# Editing a minibinder against acylphosphatase

The binder covered a surface of acylphosphatase where an exposed strand edge ran beside a helix. In the 83-residue starting design, one strand paired with that edge through backbone hydrogen bonds, while two helices supplied side-chain contacts.

Target sequence: MNNNSLLPENKQIHLFIDGRVQEVGFRYFVYDFAQQNGLSGWVRNRSNGQVEVLAEGSTEALTNLLNLVKQGPSSSVVTEIKFEWSDAERRYSQFSMLVTE

Starting binder: SEEEEEEEIEEEIRRLKSLLRRLLNQDDDKASNEEIRRILERITEVMRRRAARRGRGGPPVLWLTLRLSAESEEEAEAEEEEQ

All structures and binding effects described here were predicted by computation rather than measured. Edits always refer to binder residues, and each variant was made from, and compared with, the best design so far.

## L20V+L62R

Binder L20, in the first helix, grazed target F83, while strand residue L62 packed against target W85 and paired with its backbone. The modelled interface deteriorated sharply. R62 formed a salt bridge with target E84 but lost both W85 contacts, probably a poor exchange, although V20 may have contributed.

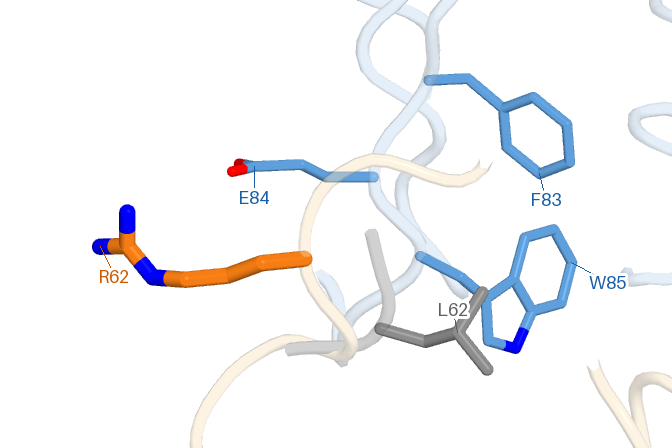
L62R near target F83, E84 and W85, with the old side chain gray, the new one orange and target residues blue. Dashes in these pictures mark polar contacts in a single prediction; the text counts only contacts that most of the models share.

## I43F+L66I

In the binder's second helix, I43 brushed target W85; strand residue L66 touched target K70 and paired with target I81. The modelled interface was essentially unchanged. F43 remained peripheral, and I66 kept the backbone bond while packing against target F83 instead.

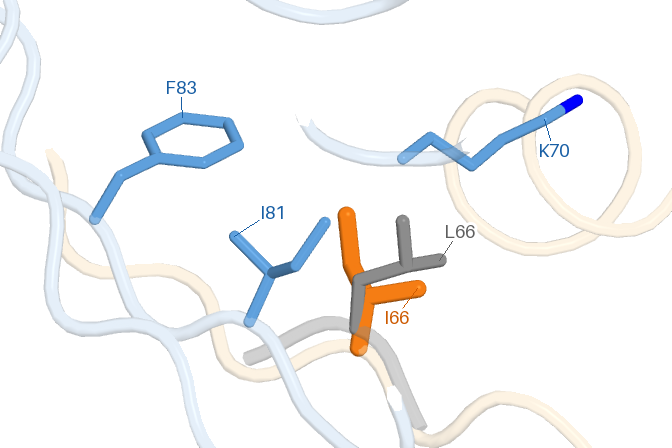
L66I beside target K70, I81 and F83.

## L20M+R48D+L68F

Binder L20 grazed target F83, helical R48 formed salt bridges with target E9 and D87, and loop residue L68 contacted target V78 and T79. The modelled interface deteriorated. F68 added packing, but D48 lost both bridges and put a negative charge near target D87, which probably outweighed it.

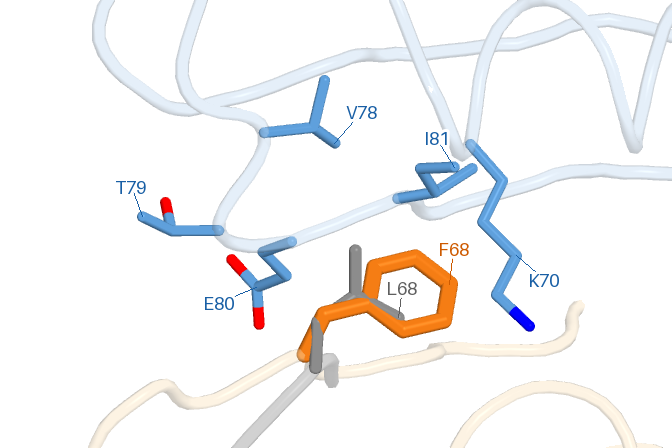
L68F among target K70, V78, T79 and I81.

## I36T+L66E

Helical I36 of the binder rested on target T63, and binder L66 on target K70. The modelled interface deteriorated severely, leaving no reliable placement for the binder. Both edits made hydrophobic positions more polar, which may have made them costlier to bury.

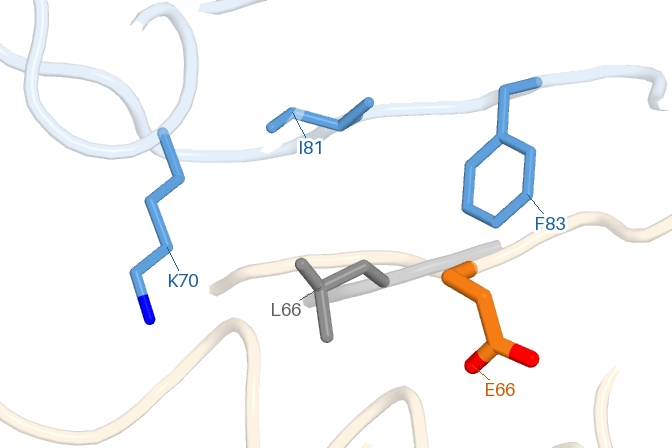
L66E with target K70, I81 and F83.

## L24Q+R67K+E79R

Binder L24, in the first helix, packed against target L66 and F83. Strand residue R67 formed a salt bridge with target E80, while binder E79 had no lasting contact. A large deterioration of the modelled interface followed, and the binding geometry became uncertain. Losing leucine's hydrophobic packing was a plausible cause, though never isolated.

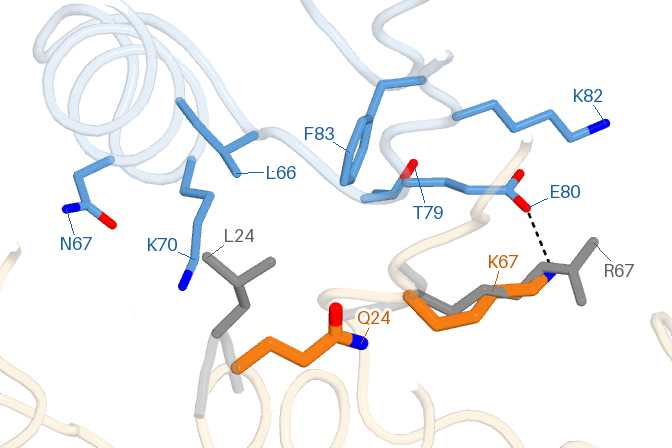
L24Q and R67K with target L66, K70, E80 and F83.

## L40W+R67D

Helical L40 of the binder lay against target T59 and W85, and binder R67 bridged to target E80. The modelled interface deteriorated greatly, with no dependable arrangement of the complex. Tryptophan may have been too bulky, and aspartate may have repelled target E80.

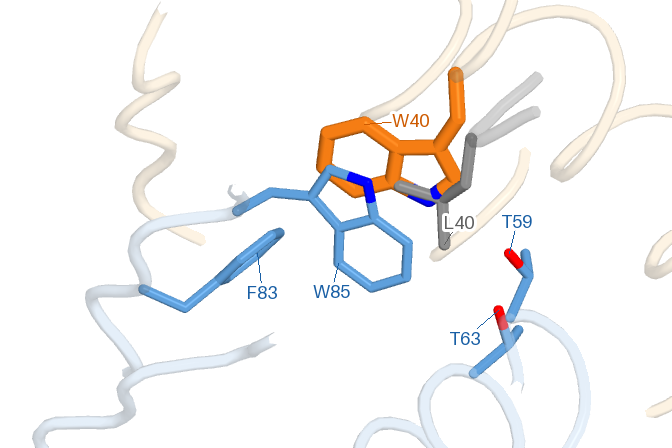
L40W with target T59, T63, F83 and W85.

## L64A+L68W

On the binder strand, L64 packed and paired with target F83, while binder L68 covered target V78 and T79. Here the modelled interface deteriorated. Both backbone bonds survived, but A64 offered less hydrophobic surface and W68 shifted its packing to target K70. Either could explain the loss.

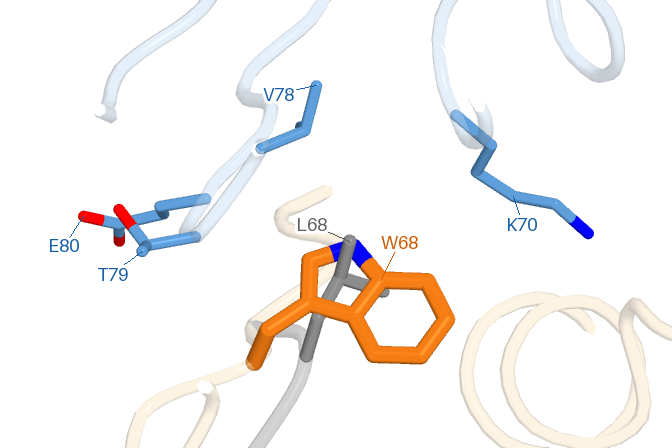
L68W near target K70, V78 and T79.

## L62M+L66V

Binder L62 and L66 paired with target W85 and I81, their side chains touching target W85 and K70. The modelled interface improved, and both edits were carried forward. M62 retained the W85 contacts, while V66 kept only its backbone bond. The contacts did not explain the gain, though valine's preference for strands or methionine's flexibility might have helped.

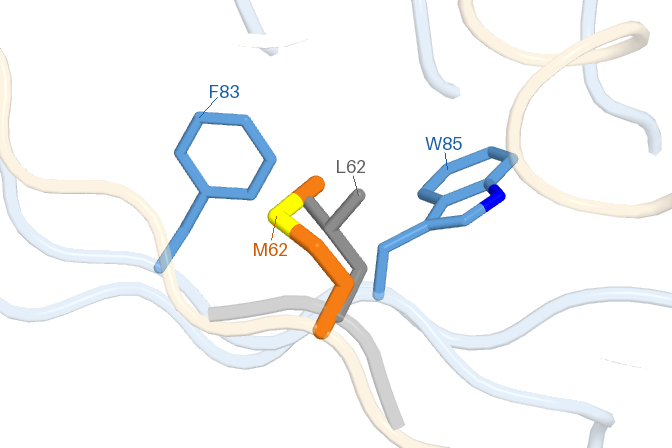
L62M beside target F83 and W85.

## I36V+E80M

Binder I36 packed against target T63, whereas the binder's own E80, in its third helix, had no stable partner on the target. The modelled interface held about level. V36 still reached T63, suggesting that a smaller hydrophobic side chain sufficed.

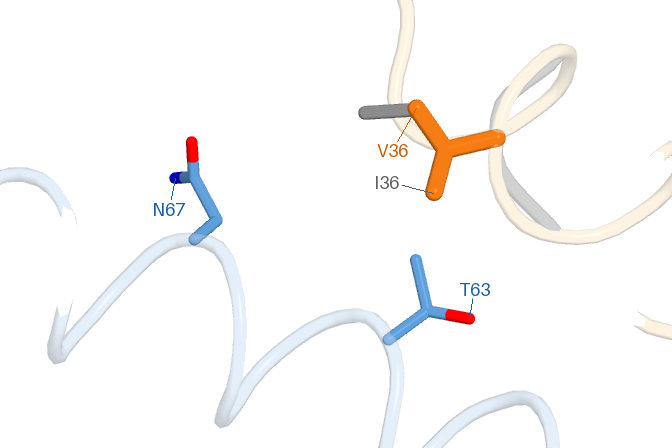
I36V near target T63 and N67.

## I36T+M62N+R67L

Binder I36, M62 and R67 contacted target T63, W85 and E80, respectively. The modelled interface deteriorated steeply, and the binder could not be placed with confidence. Polar side chains at 36 and 62 plausibly disrupted packing, but the three effects could not be separated.

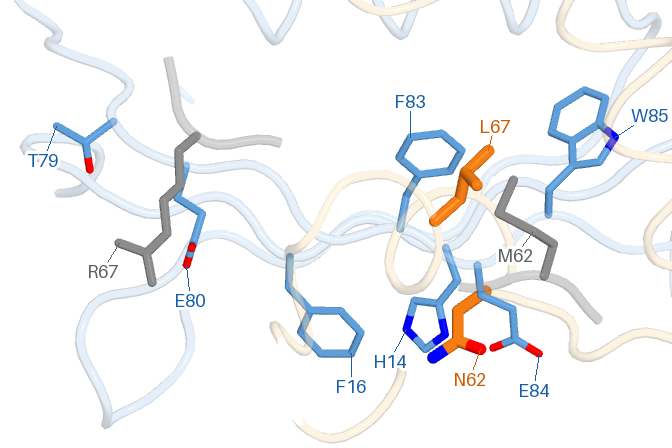
M62N and R67L laid onto the earlier design's pose, near target E80, F83 and W85.

## L20I+M62L

Binder L20 lay at the fringe of target F83, and binder M62 against target W85. Little changed in the modelled interface. Both replacements kept those contacts, suggesting that leucine and methionine served similarly at 62 and that the earlier gain may have owed more to L66V.

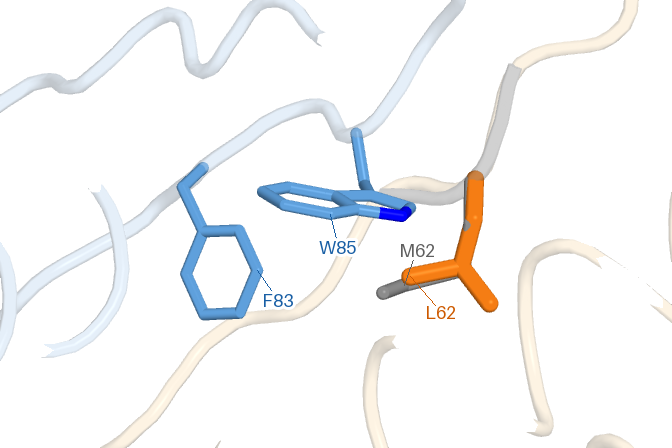
M62L beside target F83 and W85.

## D28N+T44L

In the best design so far, loop residue D28 formed a salt bridge with target K70, and helical T44 hydrogen-bonded to target K11 and W85. With these edits the modelled interface improved, so both were kept. N28 hydrogen-bonded to target N67, and L44 packed against target K11, W85 and S86. Covering the tryptophan ring and lysine's hydrocarbon stem may have repaid the lost polar bonds, although neither edit was tested alone.

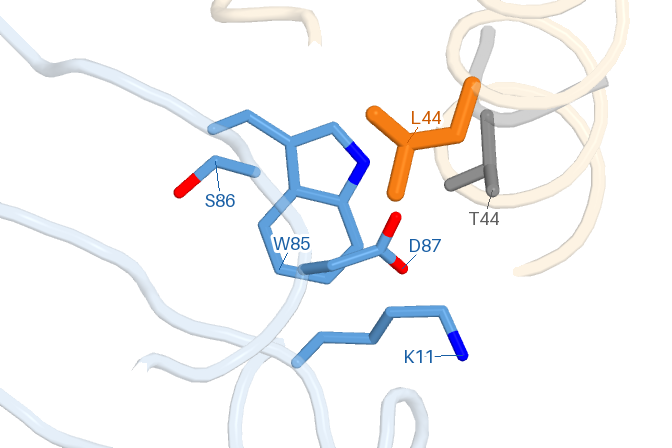
T44L among target K11, W85, S86 and D87.

## L20A+M62S

Binder L20 skimmed target F83, while binder M62 now packed against both target F83 and W85. The result was a much deteriorated modelled interface. A20 made no steady contact, and S62 lost the packing and backbone bond with W85. Serine was probably too small and polar for this aromatic patch, though A20 may also have mattered.

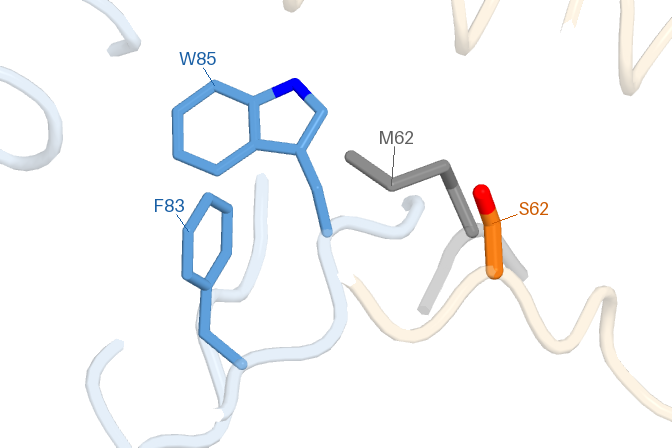
M62S with target F83 and W85.

## W63H+V66A+R67P

Along the binder strand, W63 rested on target E84, V66 paired with target I81, and R67 bridged to target E80. The modelled interface improved, and all three edits were carried forward. H63 added a hydrogen bond to E84, A66 preserved the backbone pairing, and P67 only brushed target T79 and E80. Histidine may have suited its acidic neighbour, and proline may have stiffened the strand's end. The salt bridge was dispensable in this combination.

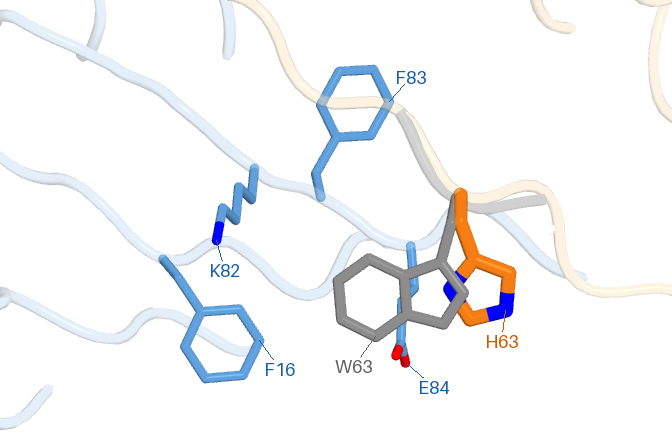
W63H near target F16, K82, F83 and E84.

## N33T+A66V

Helical N33 of the binder hydrogen-bonded to target N67, and binder A66 paired with target I81. The modelled interface stayed much the same. Both bonds persisted, consistent with either small polar residue serving at 33 and with position 66 acting mainly through its backbone.

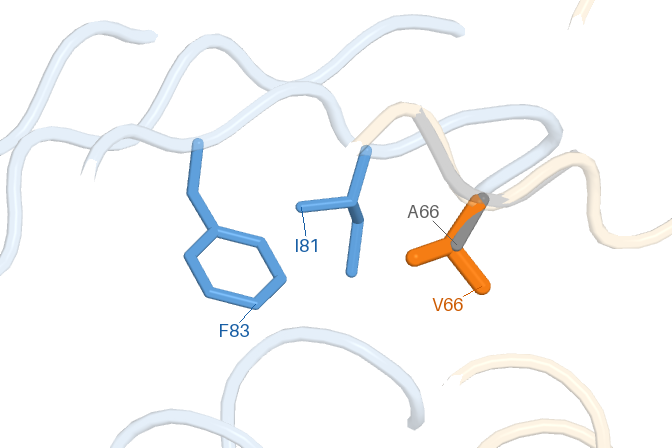
A66V beside target I81 and F83.

## E41S+M62Y+E79N

Helical E41 of the binder touched target T59, binder M62 lay against target F83 and W85, and binder E79 lacked a steady contact. The modelled interface deteriorated drastically, yielding no trustworthy pose. Tyrosine's rigid ring may have fitted poorly where methionine could bend, but the other edits could not be excluded.

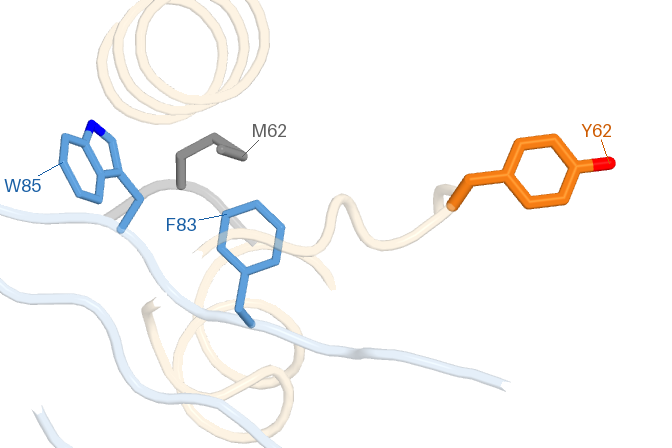
M62Y laid onto the earlier design's pose, with target F83 and W85.

## The final design

The best design overall carried D28N+T44L+L62M+W63H+L66A+R67P. Its modelled interface was confidently predicted and greatly improved over the start.

Final binder: SEEEEEEEIEEEIRRLKSLLRRLLNQDNDKASNEEIRRILERILEVMRRRAARRGRGGPPVMHLTAPLSAESEEEAEAEEEEQ

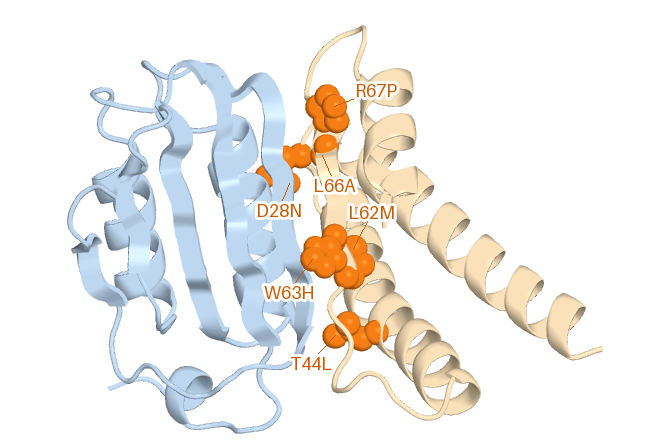
The final complex, with the target pale blue, the binder pale orange and side chains that differ from the start as orange spheres.

## What this target wanted from a binder

The predictions favored backbone pairing from binder positions 62, 64, 66 and 68 to target W85, F83, I81 and T79. Around the two aromatic residues, they favored medium-sized hydrophobic side chains: methionine or leucine at binder position 62, and leucine at 40, 44 and 64. Alanine or valine sufficed at 66, and histidine at 63 offered a hydrogen bond to target E84.

Against the target helix, the favored binders kept hydrophobic residues at 24 and 36, with neutral polar residues at 28 and 33 beside target N67. Binder R48 supplied a positive charge opposite target D87.

The predictions disfavored variants with charged, small polar or aromatic residues at binder position 62, polar residues at 24 or 36, acidic residues at 48, 66 or 67, alanine at 64, or tryptophan at 40 or 68. Because every variant combined edits, each of these single-position preferences remained an inference.